# A nanobody against the fructose transporter subunit IIB

The surface this nanobody covers lies near the C-terminus of subunit IIB of a bacterial PTS fructose transporter. It combines a short strand with a helical face where lysines sit among hydrophobic side chains.

Target sequence: MKIVGVTSCPSGVAHTYMAAEALQNAGEEKGYEVHIETQGAGGADNTLTVEQIADADYVVLTNDTSIRGIQRFKGKKVIELSSTVIIEKSGALMNKLAKM

Starting nanobody: QVQLQESGGGLVQAGGSLRLSCAASGGDFRKYNFGWFRQAPGKEREFVAASLPSGGSTYYADSVRGRFTISRDNAKNTVYLEMNSLKPEDTAVYYCAADPIDITRPDDPDSWLFWGQGTQVTVSS

Computed backbone of the complex, before any changes:
């Protein structure tokens, strides 16, 4: 299972990075390949490559605020959840994806 | 994000009827998959019914087919479980579940991200 994601939140600080960490940790626990771009107050980190996006089975995006470059994910299986839900439910999300 | 609150549980005699409600808030109600599960003491949570928005599909566990009906009221953002011909075996805590993502296994609790806190149904003999 290969997952890419983009996290962003209104403050651009805590929830942005907490959601990215939650996805990374939960996906790695399942043995998934996970790549998460953060779009924080200081700019984007870990910008996703074209190959990472092309290879991904699922794209996970926060929906707290707009994501820059969302057109990169056209045609992909996109899942939109708030940063709070991602922080709280990344384990459940990864379990669900394993069975789809 | 969606929040779910069940109501309508209670004590009823065998052969009786109840209607459970699940009020949903926080999200686009029409796009969510909804389900009902139940859990008796000491048992695993088991599937009861599901309503999927694409195609208007409904699914029922064999043990409740023909007796229970899942429905939606879009104006009230509420999902119902109408339970008729109740049996003592139907005694459980009933949970509403919701999910904005496609569901291929509606009978699996792991398919569902969001859950209510449950409402008790007790069917006496």
């Amino acid at each position: 299972m290969k997952i890419v994601g983009v996290t962003s939140c209104p403050s651009g600080v805590a929830h942005t990075y907490m959601a990215a960490e939650a996805l990374q940790n939960a996906g790695e626990e399942k043995g998934y390949e996970v790549h998460i771009e953060t779009q924080g107050a200081g700019g984007a980190d870990n910008t996703l490559t074209v190959e990472q996006i092309a290879d991904a089975d699922y794209v996970v995006l926060t929906n707290d605020t707009s994501i820059r470059g969302i057109q990169r994910f056209k045609g992909k299986k996109v899942i939109e959840l708030s940063s709070t839900v991602i922080i709280e439910k990344s384990g459940a999300l990864m379990n669900k994806l394993a069975k789809m | 994000q969606v929040q779910l609150q069940e109501s309508g549980g209670g004590l009823v005699q065998a052969g009786g009827s109840l209607r459970l409600s699940c009020a949903a808030s926080g999200g686009d109600f029409r796009k969510y998959n909804f389900g009902w599960f139940r859990q008796a003491p000491g048992k695993e949570r088991e599937f009861v019914a599901a309503s999927l928005p694409s195609g208007g599909s409904t699914y029922y566990a064999d043990s409740v087919r023909g007796r229970f009906t899942i429905s939606r009221d879009n104006a009230k953002n509420t999902v119902y479980l109408e339970m008729n011909s109740l049996k003592p075996e139907d005694t459980a805590v009933y949970y509403c579940a919701a999910d904005p993502i496609d569901i291929t296994r509606p009978d699996d609790p792991d398919s569902w991200l969001f859950w209510g806190q449950g409402t008790q149904v007790t069917v006496s003999s």

The structures and outcomes described here are all computational predictions, and none has been measured in an experiment. Residues are numbered sequentially along each chain, without an antibody numbering scheme.

At the start, the binder's CDR3 makes most of the contacts, reaching target residues from I79 to M100, while its framework residue Q1 rests against target L81, S82 and V85. Each variant is compared with the parent, the best design up to that point.

## D110N

Q: What happens when this CDR3 aspartate becomes an amide?

A: D110N ranks far lower. In the parent, D110 lies against target K99 and forms a salt bridge with it, whereas the variant cannot be placed reliably on the target. Asparagine is nearly the same size, so the missing charge is the likely cause.

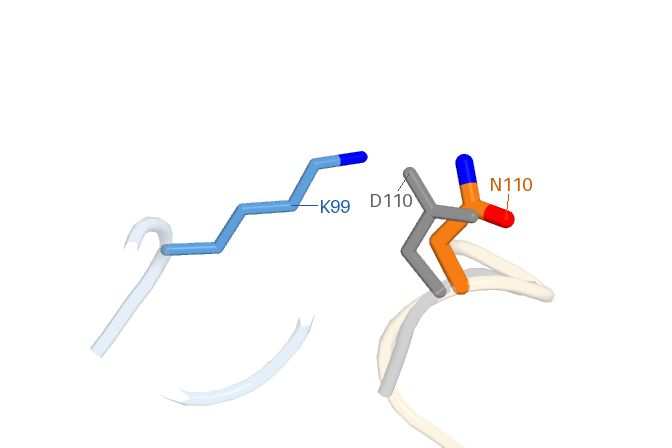
D110N near target K99, with the old side chain in gray, the new one in orange and the target in blue. The close-ups each come from a single predicted structure, whose polar contacts are dashed; only those that persist from model to model count as bonds in the text.

## S111F

Q: How does an aromatic ring fare at the next CDR3 position?

A: S111F is predicted to bind more weakly. The backbone hydrogen bond between binder position 111 and target K96 survives, and the ring adds contact with target K99. That extra contact evidently does not pay for replacing the small serine.

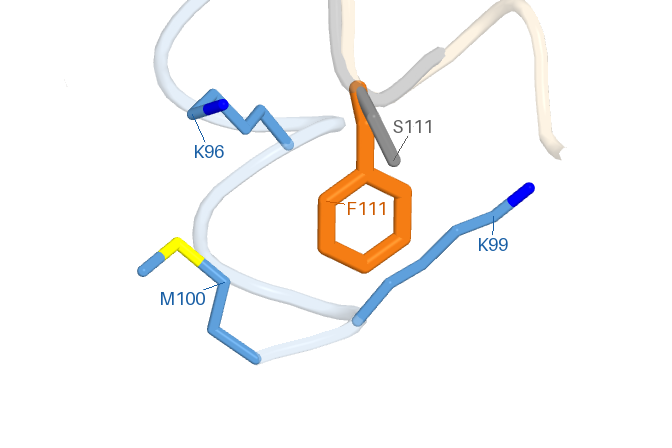
S111F with target K96, K99 and M100.

## S111N

Q: What about a polar side chain there?

A: S111N also ranks lower. The backbone bond to target K96 remains, so the contacts offer no explanation. Both replacements are larger than serine, which may mean the loop prefers a small residue here.

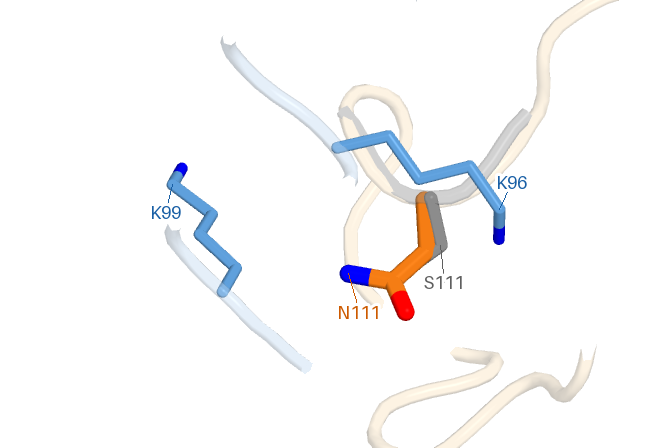
S111N beside target K96 and K99.

## D110Y

Q: What does tyrosine do in place of binder D110?

A: By the model, D110Y is far less likely to bind. The aspartate's salt bridge to target K99 gives way to a complex with no dependable arrangement. Tyrosine, like asparagine, has no negative charge to offer the lysine.

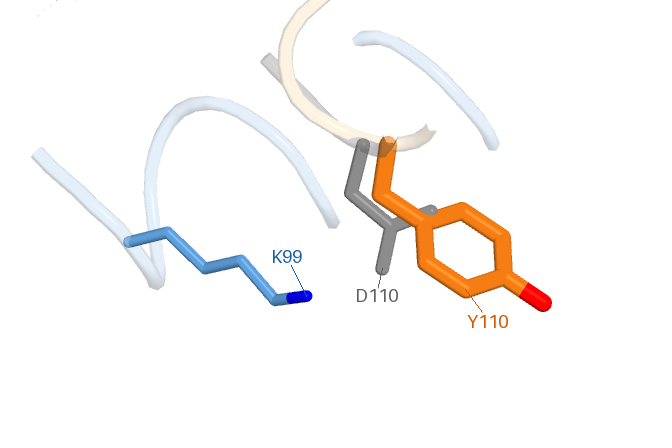
D110Y and target K99.

## D108N

Q: How does the design respond to an amide at another CDR3 aspartate?

A: D108N is expected to hurt badly. The parent's D108 also touches target K99 and pairs with its charge, and the variant finds no convincing binding position. The two aspartates apparently cannot cover for each other.

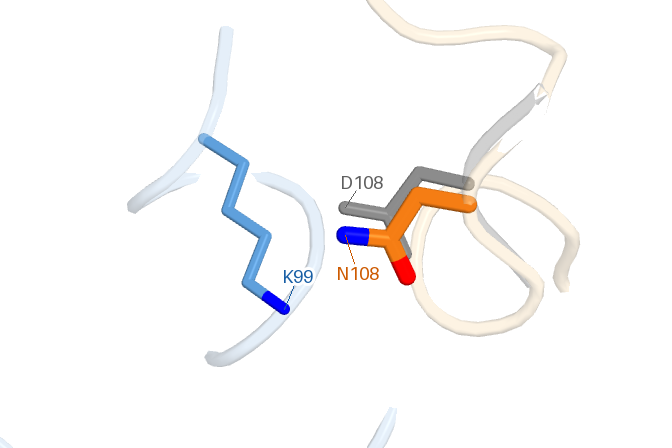
D108N and target K99.

## P53I

Q: What comes of swapping a CDR2 proline for isoleucine?

A: P53I ranks higher and becomes the parent. Neither residue makes lasting contact with the target, so the contacts do not explain the gain. Removing proline's backbone constraint might let the binder's loops settle differently.

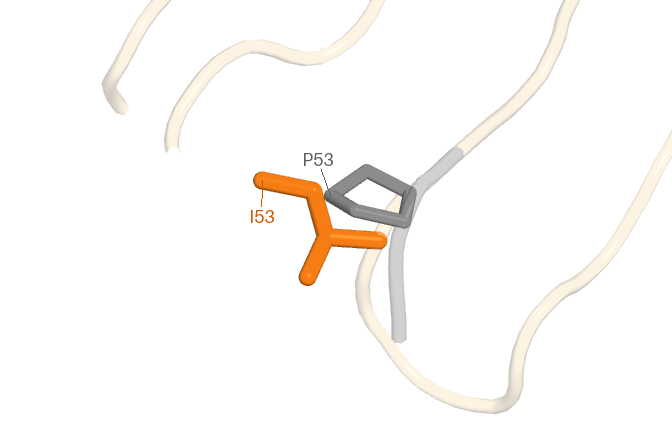
P53I, with no target residue near enough to draw.

## N33D

Q: What does a negative charge do in CDR1?

A: N33D is predicted to weaken binding, so the parent stays. Binder position 33 has no consistent contact with the target before or after, but CDR3's D102 loses its backbone hydrogen bond to target K96. The new charge may disturb that loop indirectly.

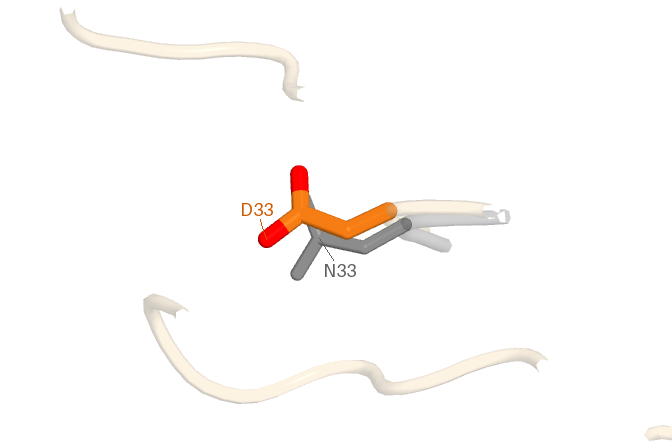
N33D, with no target residue in drawing range.

## L113E

Q: How does glutamate fare in place of the CDR3 leucine?

A: L113E ranks far lower. The parent's L113 nestles against target A92 and L93 and makes a backbone hydrogen bond to K89. With glutamate, the model settles on no trustworthy complex. Despite the nearby lysines, this hydrophobic spot probably suits a charge poorly.

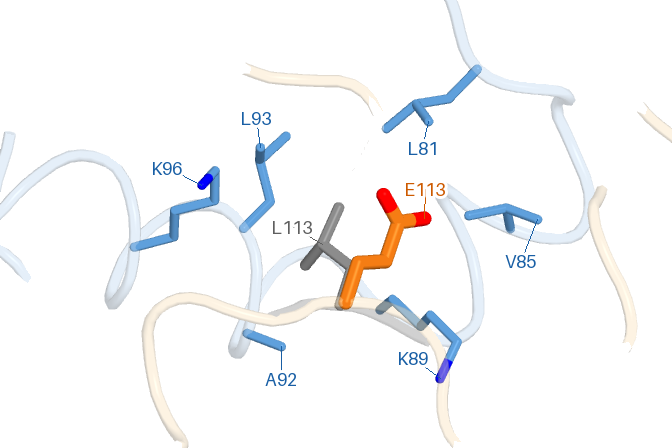
L113E laid onto the parent's pose, with target L81, V85, K89, A92, L93 and K96.

## L113W

Q: And a larger hydrophobic residue at the same position?

A: L113W is predicted to bind far more weakly. Leucine's fit against target A92 and L93 is again replaced by an uncertain placement of the binder. Shape seems to matter as well as hydrophobicity, and tryptophan may be too bulky.

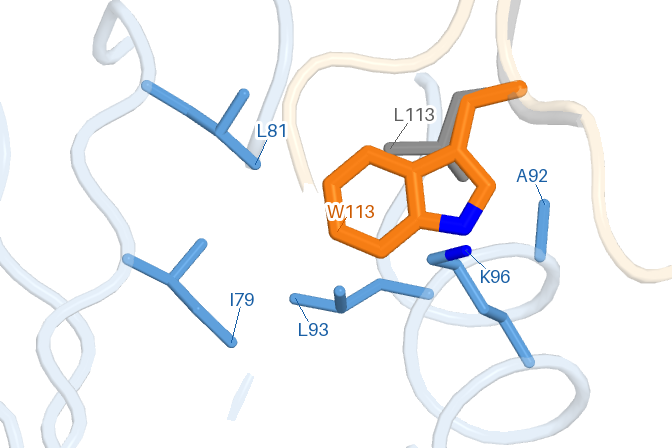
L113W superimposed on the parent's pose, with target I79, L81, A92, L93 and K96.

## D99S

Q: What if the binder's D99, early in CDR3, becomes serine?

A: The model finds D99S much less likely to bind. The aspartate sits against target K96 and forms a salt bridge with it, while the serine variant has no reliable docked position. A shorter, neutral side chain presumably cannot hold that lysine.

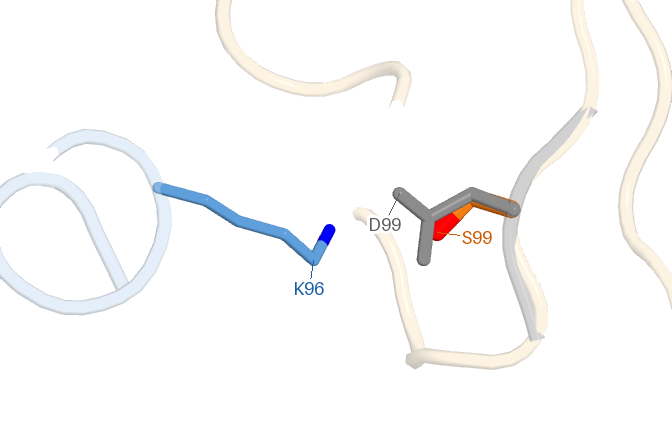
Binder D99S overlaid on the parent's pose, near target K96.

## D102E

Q: What does lengthening a CDR3 acid by one carbon do?

A: D102E is expected to help, and it joins P53I in the parent. The charge and the backbone hydrogen bond to target K96 are both kept. Elsewhere, binder F114 gains contact with target L81, hinting at a small shift in the loop, though that need not be the cause.

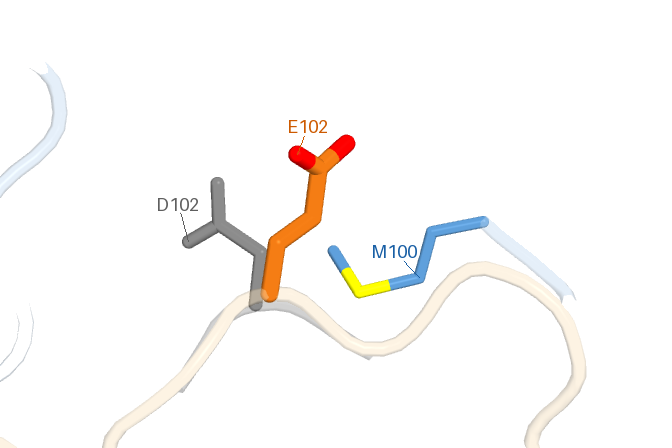
D102E beside target M100.

## D110Y on the current parent

Q: How does this tyrosine behave alongside P53I+D102E?

A: D110Y again ranks far lower. This time the model does place the binder, with Y110 lying against target K99, but the salt bridge is gone. Contact with the lysine appears to be a poor substitute for pairing with its charge.

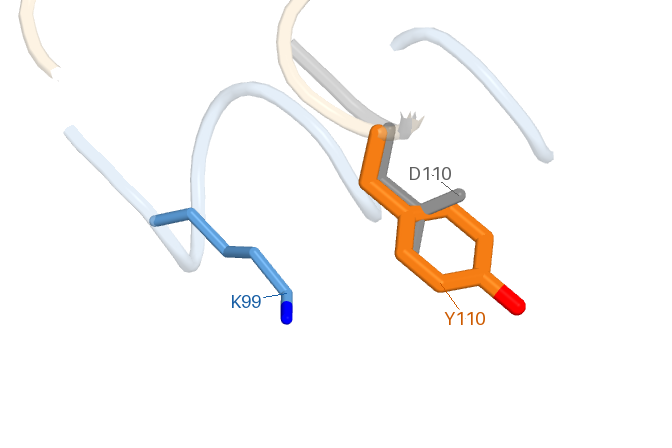
D110Y in the current parent, with target K99.

## P100M

Q: What happens when the binder's P100 in CDR3 becomes methionine?

A: P100M ranks about the same and is not kept. Proline only grazes target L81, and methionine finds no stable partner. Binder R105 also stops sitting close to the like charge of target K99, with no net benefit.

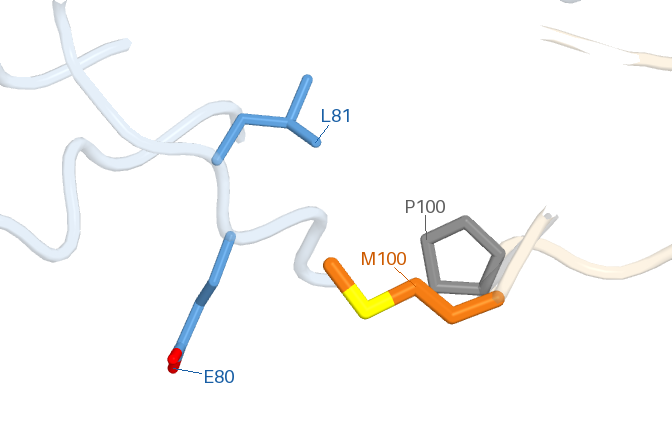
Binder P100M near target E80 and L81.

## I101L

Q: How does leucine compare with its isomer in CDR3?

A: I101L is predicted to bind more weakly. Isoleucine touches target I79, K96 and M100, while leucine keeps I79 and K96 but loses M100. The branching pattern probably matters for this fit. Binder R105 again loses its close approach to target K99, without rescuing the variant.

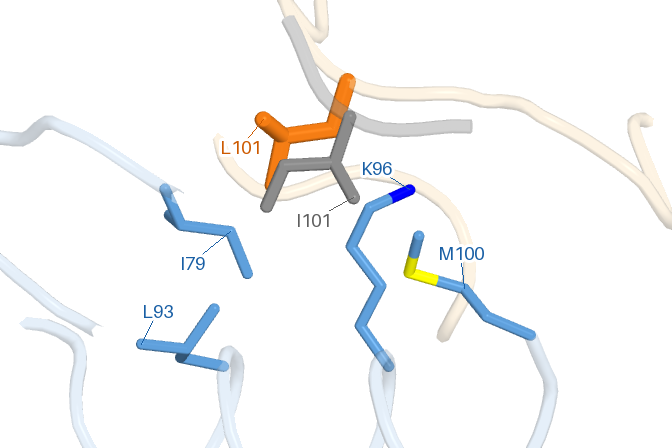
I101L among target I79, L93, K96 and M100.

## I103V

Q: What does trimming another CDR3 isoleucine do?

A: I103V leaves predicted binding essentially unchanged, and the parent stays. Both side chains merely brush target K96. Binder F114 loses its contact with target L81 at no clear cost, which suggests that this contact alone does not explain the D102E gain.

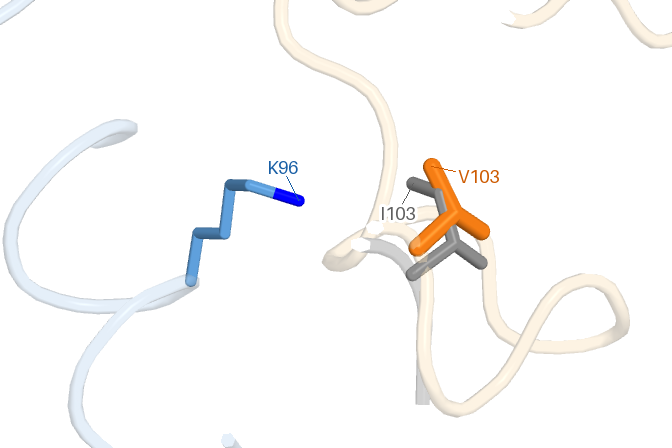
I103V and target K96.

## L113R

Q: How does arginine fare at binder position 113?

A: L113R ranks far below the parent. Leucine's contacts with target K89, A92 and L93 give way to a complex the model cannot resolve with confidence. A long, positive side chain is probably a poor match for a hydrophobic patch flanked by lysines.

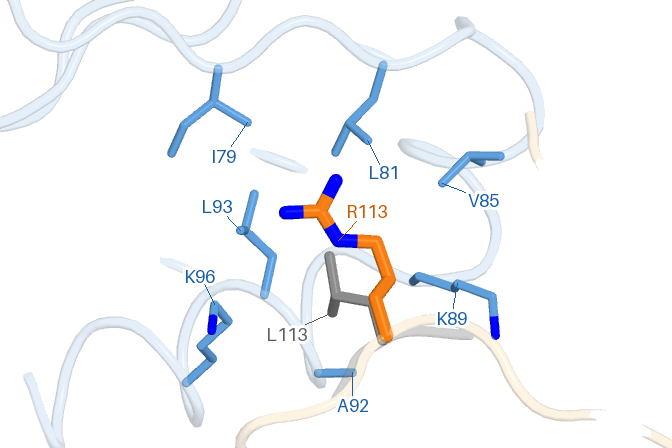
L113R laid onto the parent's pose, with target I79, L81, V85, K89, A92, L93 and K96.

## P100H

Q: What does histidine do in place of the binder's P100?

A: P100H is predicted to bind more tightly and is carried forward. Where proline only skims target L81, histidine forms a hydrogen bond to the backbone of target E80, in the strand. Since methionine made no difference here, the gain plausibly comes from that bond rather than from simply removing proline.

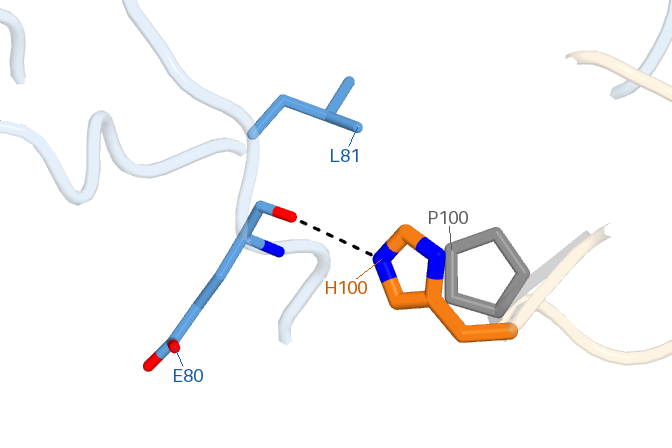
Binder P100H with target E80 and L81.

## The resulting design

The best design carries P53I+P100H+D102E. It ranks far higher than the start, and its interface is predicted with confidence.

Final nanobody: QVQLQESGGGLVQAGGSLRLSCAASGGDFRKYNFGWFRQAPGKEREFVAASLISGGSTYYADSVRGRFTISRDNAKNTVYLEMNSLKPEDTAVYYCAADHIEITRPDDPDSWLFWGQGTQVTVSS

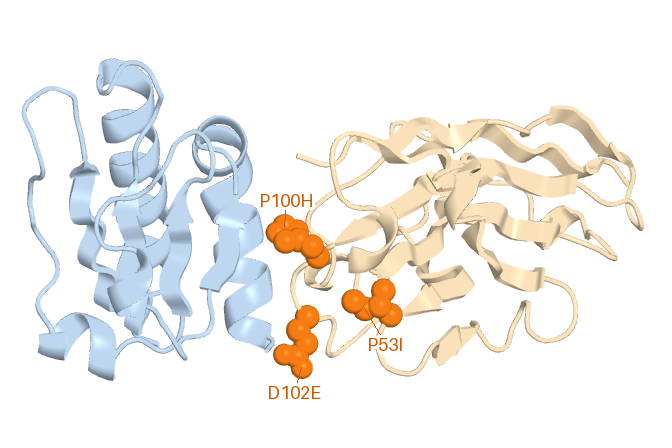
The final complex, with the target in pale blue, the binder in pale orange and the mutated side chains as orange spheres.

## What this target wants from a binder

The predictions favor acidic side chains facing the helix's lysines: binder D99 against target K96, and binder D108 and D110 against target K99. Every neutral replacement tried at these positions ranks far lower.

They also favor closely fitted hydrophobic residues. Binder I101 lies against target I79, K96 and M100, and even leucine serves less well. Binder L113 ends up against target L81, K89 and A92, where charge of either sign or a bulky ring is best avoided. Binder F114, never mutated, covers target L81, V85 and K89.

Around this core, the model prefers a small serine at binder position 111, glutamate at 102 and a histidine at 100 that can hydrogen-bond to the target's strand. Away from the interface, it favors isoleucine over proline at binder position 53 and disfavors aspartate at 33.